# Tuning a minibinder against an XRE family transcriptional regulator

The starting design was an 80-residue helical minibinder that rested its second and third helices against a bacterial XRE family transcriptional regulator.

Target sequence: MIKMVSVVPQPETVKTLREKMGMTETALGAVMGYELRAWQRKEAISDDLSQYNKTSLRPGEYNMLMLIAGVHPDYRLNRAFSPDDMVKDPATAEDVRRLRLALGLKHAEIAALFGYKPASWQTKEKAAQRGVKLKTGEFNFLLLLAGEHPSLQLVEKAK

Starting binder sequence: SEEFEERKRRIARELKEKAKSLNAEELFAIAQALDAKYYEMYLFSEAKGGTLTEEEKNAPDLTKAMHRVVVRQYKRVVAQ

The two are predicted to dock like this:
């Protein structure tokens, strides 16, 4: 059973986890596949609900961040995280499709977990479309869930 | 409203006192629950598409105030 937290975190939560890890905005941004300015927007505090979400971390990215920070409620990593552990290769449409099938999930199910509409997820699996299929954090988390991450493994926490 | 702002301040003050007795795992779990609630309110706001009522603005504002209190205590606990 997949124990993913399907939440977009408030910017203050993201900032708090980075500070807990003792990492700079530049360093954590690079780990998660973002340039400094783009990462800073994910930590930007807003007084207005209407501005919340446009630059926020998606659920898959947030689950990866929680794993790196050692605070994921259901999983831990099998060893200490190093920035070099992140898979930086872009996910291909075949990767996305294969990993979903390995998890036994329908398009609608994985889309809901990762915060996408079903049609958006189907588009990610189409080989004809160019561009990044998943964010770095999403791809690394999906690889971990499927047991295919080259450097790291998920370990379920004791209840 | 002035009544809501007073209520918000009271709740934050009381929560701050209660949070002192919680450990890091409890505090993060509460912070995460508040994140989930805030995300639900965002999704509601996006679906509505129009001007929010006072109550619809107050609920997220209170949730954010509570989140700030819990996260501040969490930071203190993990720094120890």
């Amino acid at each position: 059973m997949i124990k993913m937290v399907s939440v977009v975190p408030q910017p203050e939560t993201v900032k708090t986890l980075r500070e807990k890890m003792g990492m700079t905005e530049t360093a954590l941004g690079a780990v998660m596949g973002y340039e400094l300015r783009a990462w800073q927007r994910k930590e930007a505090i807003s007084d207005d609900l209407s501005q919340y979400n446009k630059t926020s971390l998606r659920p898959g990215e947030y689950n990866m961040l929680m794993l790196i920070a050692g605070v994921h409620p259901d999983y831990r990593l099998n060893r200490a995280f190093s920035p070099d552990d992140m898979v930086k290769d872009p996910a291909t449409a075949e990767d996305v499709r294969r990993l979903r099938l390995a998890l036994g999930l329908k398009h609608a199910e994985i889309a809901a977990l990762f915060g996408y509409k079903p049609a958006s997820w189907q588009t990610k699996e189409k080989a004809a479309q160019r561009g990044v299929k998943l964010k770095t954090g999403e791809f690394n988390f999906l690889l971990l869930l499927a047991g295919e991450h080259p450097s790291l493994q998920l370990v379920e926490k004791a209840k | 409203s002035e009544e809501f702002e007073e209520r918000k301040r009271r709740i934050a003050r009381e929560l701050k006192e209660k949070a002192k007795s919680l450990n890091a795992e409890e505090l993060f779990a509460i912070a995460q629950a508040l994140d989930a609630k805030y995300y639900e309110m965002y999704l509601f706001s996006e679906a509505k598409g129009g001007t929010l009522t006072e109550e619809e603005k107050n609920a997220p504002d209170l949730t954010k105030a509570m989140h700030r209190v819990v996260v501040r205590q969490y930071k203190r606990v993990v720094a120890q």

Along the binder's helix 2, Phe28 lay on a nonpolar patch of the target, Asp35 formed hydrogen bonds with target Gln10 and Thr13, and Tyr38, Tyr39 and Tyr42 gathered around target Tyr52. Helix 3 ran from target Leu49 to the target helix bearing Thr13, Thr16 and Glu19.

All structures and outcomes described here come from computation, not from measurement. Each candidate was made from, and compared with, the best design up to that point, called the baseline.

## F28R

Binder Phe28, on helix 2, lay against target Leu17, Met66 and Val71, and this candidate replaced it with arginine. The modeled complex suggested that F28R greatly loosened binding relative to the baseline. No reliable placement of the binder emerged, so new contacts could not be read. The likely problem was a charged group where the target offered nonpolar side chains.

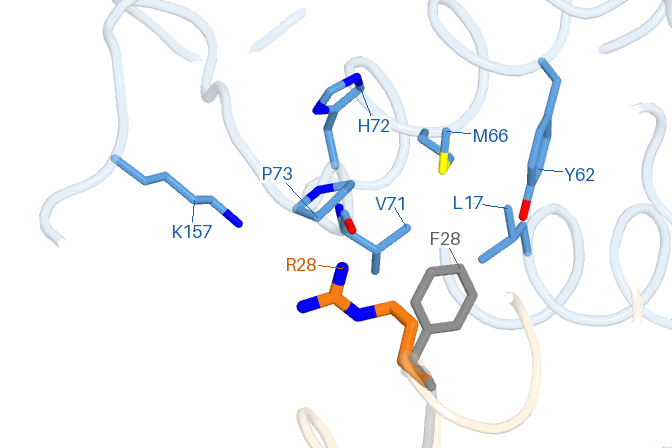
F28R laid onto the baseline's pose, with the old side chain in gray, the new one in orange, and target residues including Leu17, Met66 and Val71 in blue. These views use one predicted model apiece and draw its polar contacts as dashes; a bond that most other predictions lack is treated as absent in the text.

## Y39F

Binder Tyr39, on helix 2, touched target Val7, Val8 and Tyr52. Introducing Y39F, which removes the hydroxyl, left predicted affinity essentially unchanged. Phe39 kept Val8 and Tyr52 but lost Val7, while binder Gln32 gained a hydrogen bond to target Tyr62. The hydroxyl appeared dispensable, but with no gain the baseline stood.

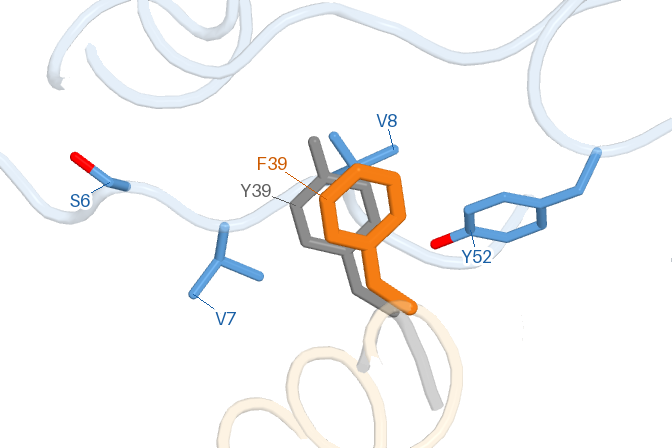
Y39F beside target Ser6, Val7, Val8 and Tyr52.

## F28L

Leucine replaced the binder's Phe28 ring over target Leu17, Met66 and Val71. The F28L variant was predicted to be about as good a binder as the baseline, and was not kept. Leu28 still reached Leu17 and Val71, though not Met66, and a few contacts shifted elsewhere. Set beside the arginine result, this suggested that a sizable hydrophobic side chain could serve without being aromatic.

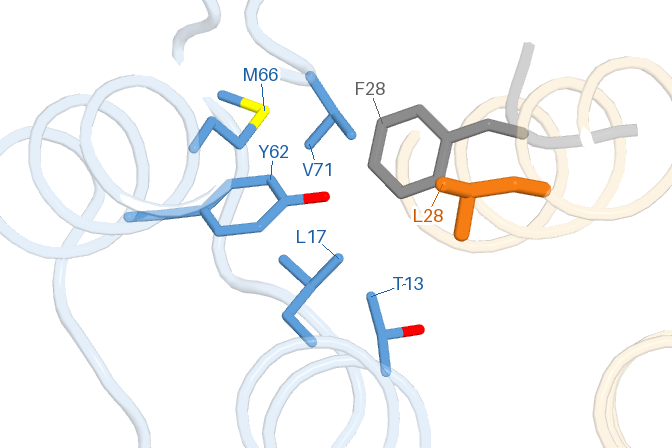
F28L among target Thr13, Leu17, Tyr62, Met66 and Val71.

## D35Y

Binder Asp35, on helix 2, nestled against target Pro9 and Gln10, hydrogen bonding to Thr13 and to both the backbone and side chain of Gln10. Modeling indicated that D35Y made binding far weaker than in the baseline. The candidate had no dependable bound pose. A bulky tyrosine probably could neither fit the site nor reproduce the bonds of a compact carboxylate.

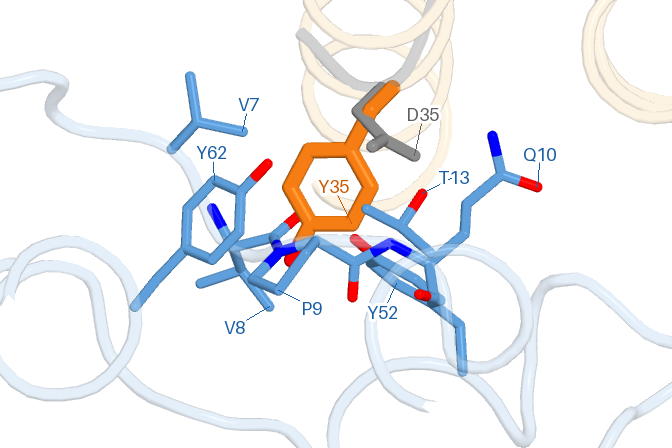
D35Y superimposed on the baseline's pose, near target Pro9, Gln10, Thr13 and Tyr62.

## R68N

Binder Arg68, on helix 3, only grazed target Glu12. Introducing R68N left computed affinity about where it was. Asn68 was equally marginal, so the position seemed peripheral despite the nearby negative charge. Elsewhere, binder Gln32 gained a hydrogen bond to target Tyr62, while binder Tyr39 lost touch with target Val7 and binder Tyr42 lost its bond to target Asn53. Arginine stayed.

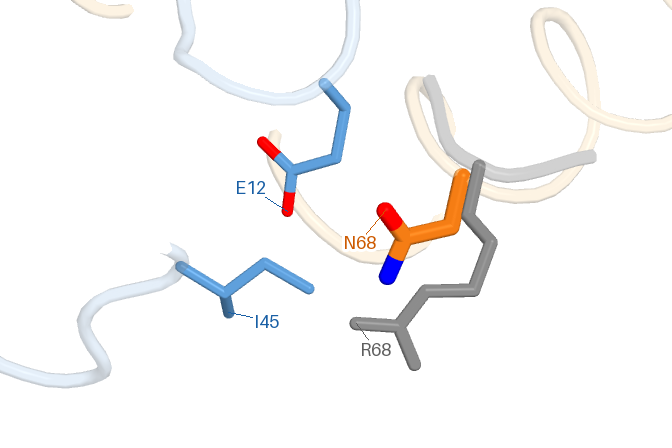
R68N with target Glu12 and Ile45.

## K64H

Binder Lys64, on helix 3, donated a hydrogen bond to the backbone of Ser46 in a target loop. The K64H variant was expected to bind about as well as the baseline. His64 bonded to target Gln10 instead, so one polar contact may have offset the other. The starting design remained the baseline.

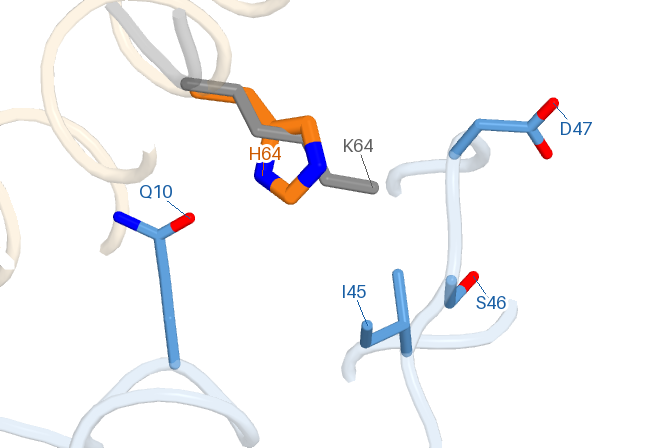
K64H with target Gln10, Ile45, Ser46 and Asp47.

## Q32L

Binder Gln32, a helical turn from Phe28, leaned on target Val5. The modeled complex suggested that Q32L tightened binding compared with the baseline. Leu32 retained Val5 and added target Tyr62, Met66 and Pro73, and binder Asp35 gained a hydrogen bond to Tyr62.

These largely nonpolar surroundings probably suited leucine better than an amide, which must give up favorable contacts with water to be buried. A polar residue beside a hydrophobic patch is often worth testing in this way. Q32L was carried forward.

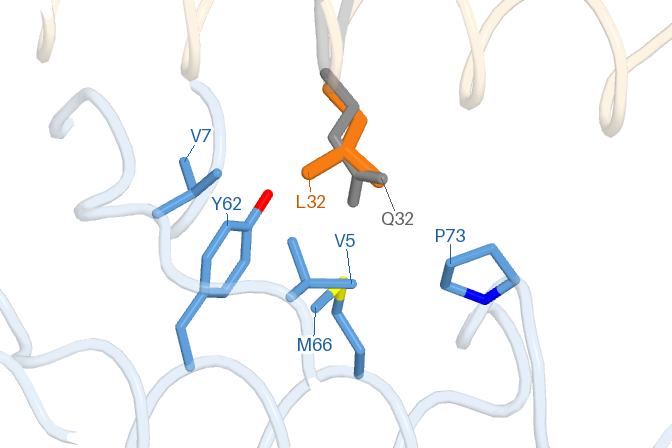
Q32L among target Val5, Val7, Tyr62, Met66 and Pro73.

## R13A+Y42F

Binder Arg13, on helix 1, had no persistent target contact, while binder Tyr42, on helix 2, now rested against target Leu49, Tyr52 and Asn53. Introducing R13A+Y42F increased predicted affinity, and both mutations entered the baseline.

Ala13 likewise made no lasting contact, and Phe42 had the same neighbors as the tyrosine. The contacts therefore did not explain the gain, and neither mutation could be credited alone.

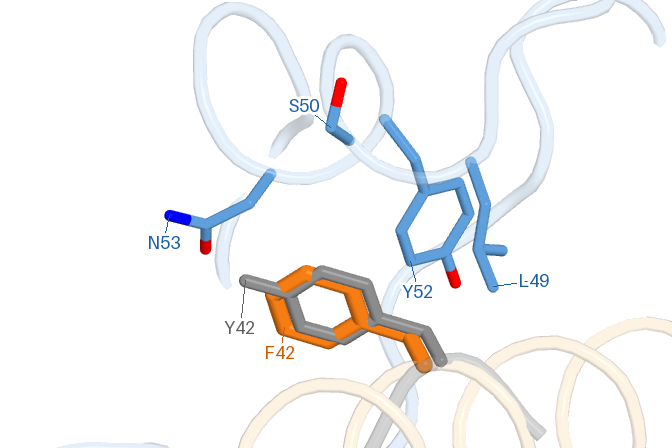
Y42F beside target Leu49, Ser50, Tyr52 and Asn53.

## A31I

Binder Ala31, on helix 2, sat next to Leu32 without consistently reaching the target. The A31I variant was predicted to be a better binder than the baseline. Ile31 met target Thr13, although binder Tyr74 lost its contact with target Lys20. The larger side chain plausibly filled space that alanine's methyl group had left open. A31I was carried forward.

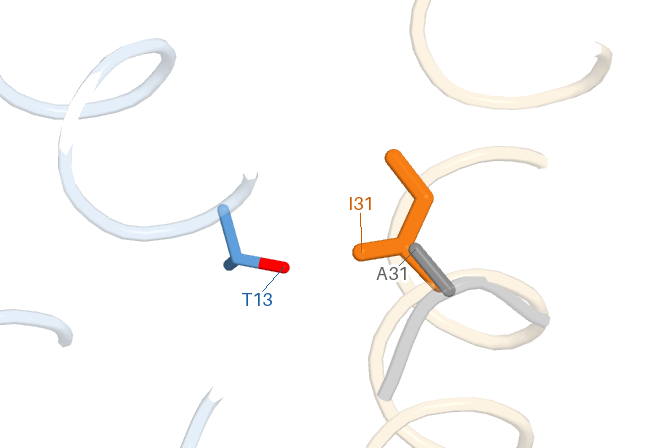
A31I next to target Thr13.

## K64R

In this baseline, binder Lys64 bonded to the backbone of target Ser46 and formed a salt bridge with target Asp47. The model suggested that K64R did not appreciably change binding. Arg64 lay along Asp47 and hydrogen bonded to its backbone. The target loop seemed to accept either arrangement, and lysine was retained.

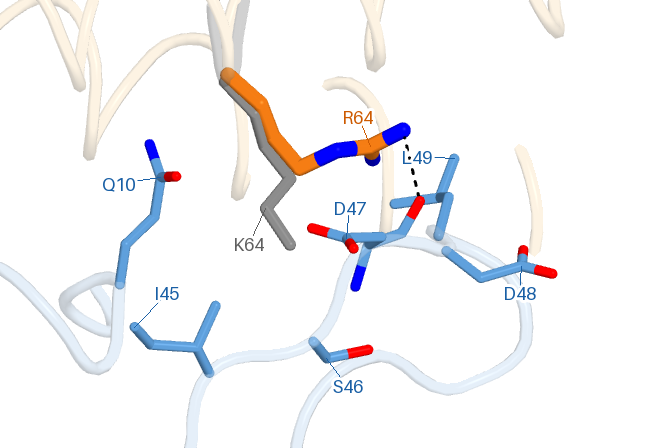
K64R near target Gln10 and the stretch from Ile45 to Leu49.

## D35A

Binder Asp35 still sat against target Pro9 and Gln10, now with hydrogen bonds to Gln10, Thr13 and Tyr62. Introducing D35A sharply decreased predicted affinity, and the binder could not be placed with confidence. Alanine is too small to crowd the site, so the missing polar group was the likely cause. This also implied that bulk need not have been tyrosine's only drawback.

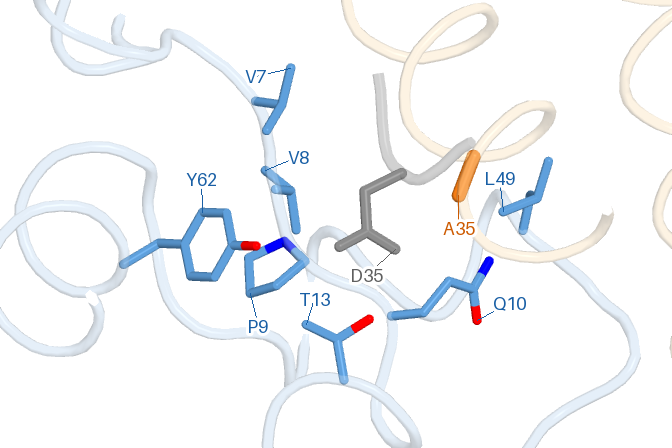
D35A with target residues including Pro9, Gln10, Thr13 and Tyr62.

## D35N

This mutation turned the carboxylate of binder Asp35, bonded to target Gln10, Thr13 and Tyr62, into a neutral amide of similar size. The D35N variant was computed to be a worse binder than the baseline, though the drop was smaller than with alanine.

Asn35 touched target Pro9 and Tyr62 and kept the bonds to Thr13 and Tyr62, but lost Gln10. Binder Phe28 also lost a contact with target Thr13. Asparagine exchanges a hydrogen bond acceptor for a donor, which probably spoiled the match with Gln10. Aspartate stayed.

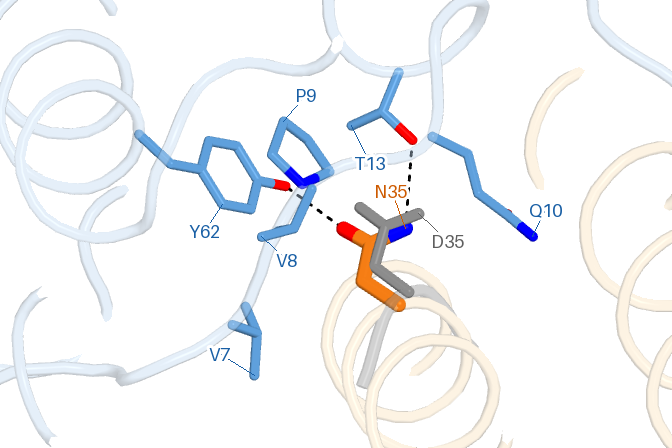
D35N with target Val7, Val8, Pro9, Gln10, Thr13 and Tyr62.

## L22F+F42Y

Binder Leu22 lay in a loop with no stable target contact, and binder Phe42 touched target Leu49, Tyr52 and Asn53. The modeled complex suggested that L22F+F42Y left binding much as in the baseline, and the pair was not adopted. Phe22 did not engage the target, while Tyr42 kept the same neighbors and added a hydrogen bond to Asn53. Such a bond may bring little when it merely replaces one to water.

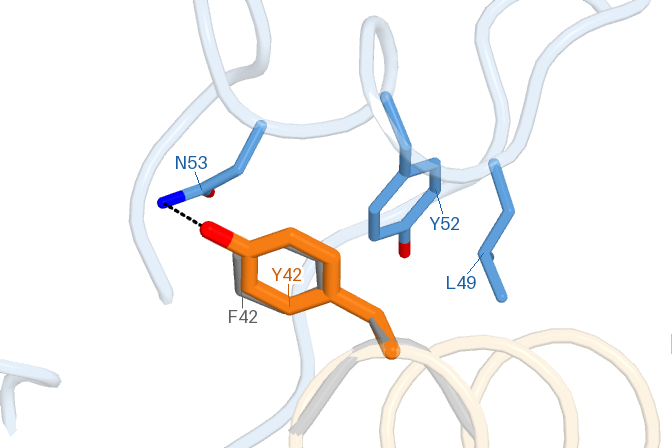
F42Y beside target Leu49, Tyr52 and Asn53.

## F42Y+S45F

This candidate changed binder Phe42, against target Leu49, Tyr52 and Asn53, along with Ser45, which only brushed Leu49 from farther along helix 2. Introducing F42Y+S45F made no clear difference to predicted affinity, so the baseline held. Tyr42 kept the ring's contacts, this time without the hydrogen bond, and Phe45 scarcely reached Leu49. The added bulk apparently found little target surface to cover.

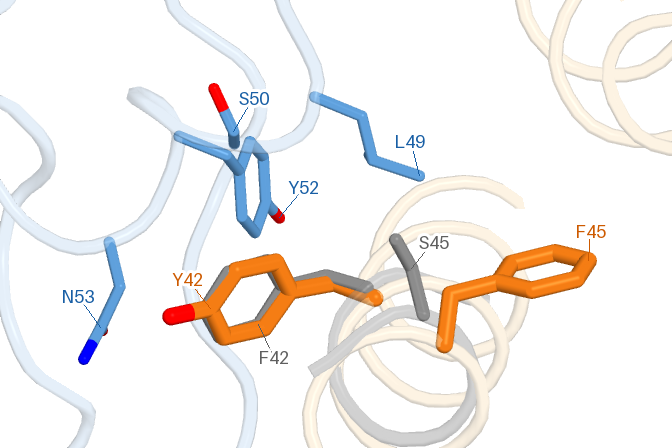
F42Y+S45F with target Leu49, Ser50, Tyr52 and Asn53.

## F28H+Y38D

On the binder's helix 2, Phe28 covered target Thr13, Leu17, Met66 and Val71, and Tyr38 lay against target Gln10, Leu49 and Tyr52. The F28H+Y38D variant was predicted to be a far worse binder than the baseline.

His28 kept only Val71. Asp38 touched Gln10 and hydrogen bonded to Tyr52 but lost Leu49, and binder Lys64 lost its bond to the backbone of target Ser46. Reduced hydrophobic packing was the likely cause, although the damage could not be divided between the mutations.

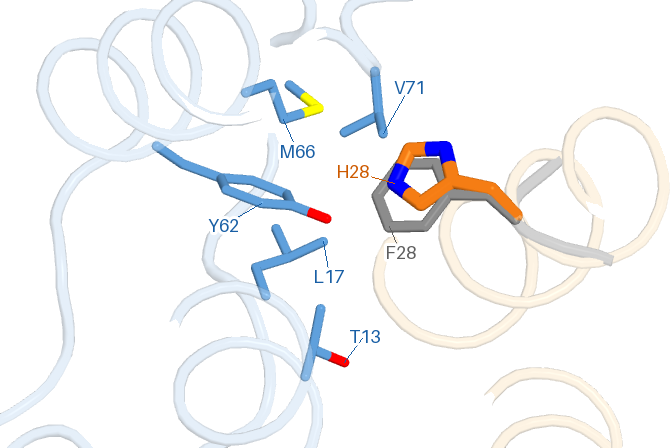
F28H among target Thr13, Leu17, Tyr62, Met66 and Val71.

## K64H on the later baseline

Histidine again replaced binder Lys64, which now held both the backbone of target Ser46 and the charge of target Asp47. Modeling suggested that K64H neither tightened nor loosened binding to any clear degree. His64 gave up both interactions and only skimmed target Gln10. The salt bridge thus seemed to contribute little, as is common when water competes for the charges. Lysine was kept.

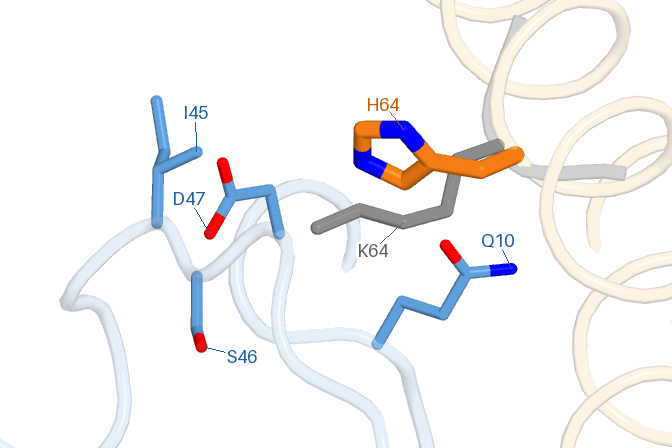
K64H near target Gln10, Ile45, Ser46 and Asp47.

## V71I

The binder's own Val71, on helix 3, rested on target Thr16. Introducing V71I left expected affinity about the same. Ile71 kept Thr16 and also reached target Glu12, but an extra carbon against this polar surface probably added little. The mutation was not kept.

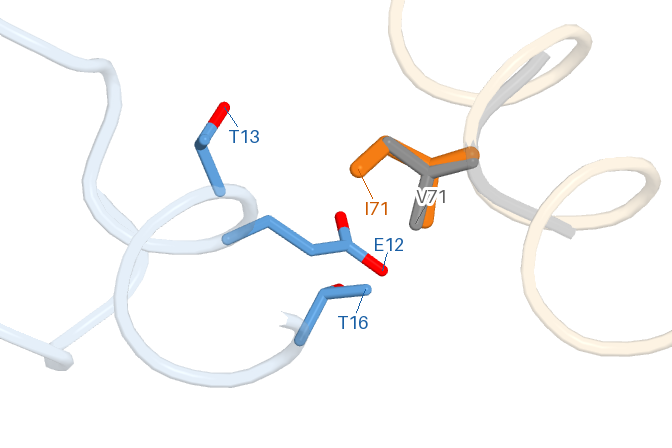
V71I with target Glu12, Thr13 and Thr16.

## The final design

The best design overall carried R13A+A31I+Q32L+Y42F. It was predicted to bind far better than the starting design, with a confidently modeled interface.

Final binder sequence: SEEFEERKRRIAAELKEKAKSLNAEELFAIILALDAKYYEMFLFSEAKGGTLTEEEKNAPDLTKAMHRVVVRQYKRVVAQ

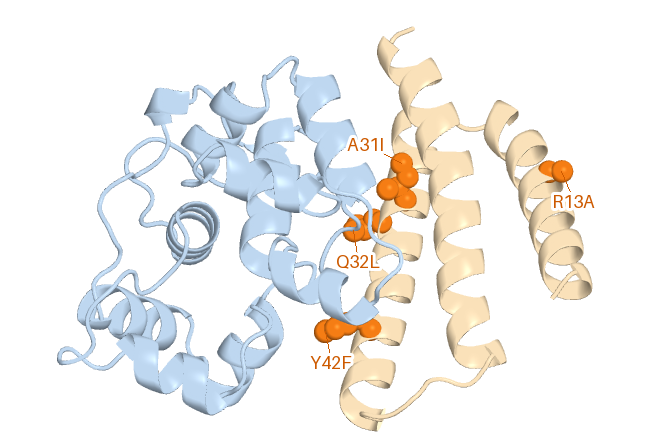
The whole final complex, with the target in pale blue, the binder in pale orange, and side chains that differ from the start as orange spheres.

## What this target wants from a binder

The predictions favored a polar anchor flanked by hydrophobic packing on helix 2. The anchor was binder Asp35, hydrogen bonded to target Gln10, Thr13 and Tyr62, and even asparagine fell short there.

On one side, they favored phenylalanine or leucine at binder position 28 against target Leu17 and Val71, isoleucine at 31 against target Thr13, and leucine at 32 against target Val5, Tyr62, Met66 and Pro73. On the other, aromatic rings at binder positions 38, 39 and 42 covered target Val7, Val8, Leu49 and Tyr52. Either phenylalanine or tyrosine appeared acceptable at 39 and 42, although 38 and 42 were never changed alone.

Helix 3 supplied further contacts, including binder His67 with target Thr13 and binder Lys75 with target Glu12 and Glu19, neither of which was tested. Its positions 64, 68 and 71 tolerated the mutations tried without a predicted gain. The predictions argued against replacing binder Asp35, putting arginine at 28, or making 28 and 38 polar together.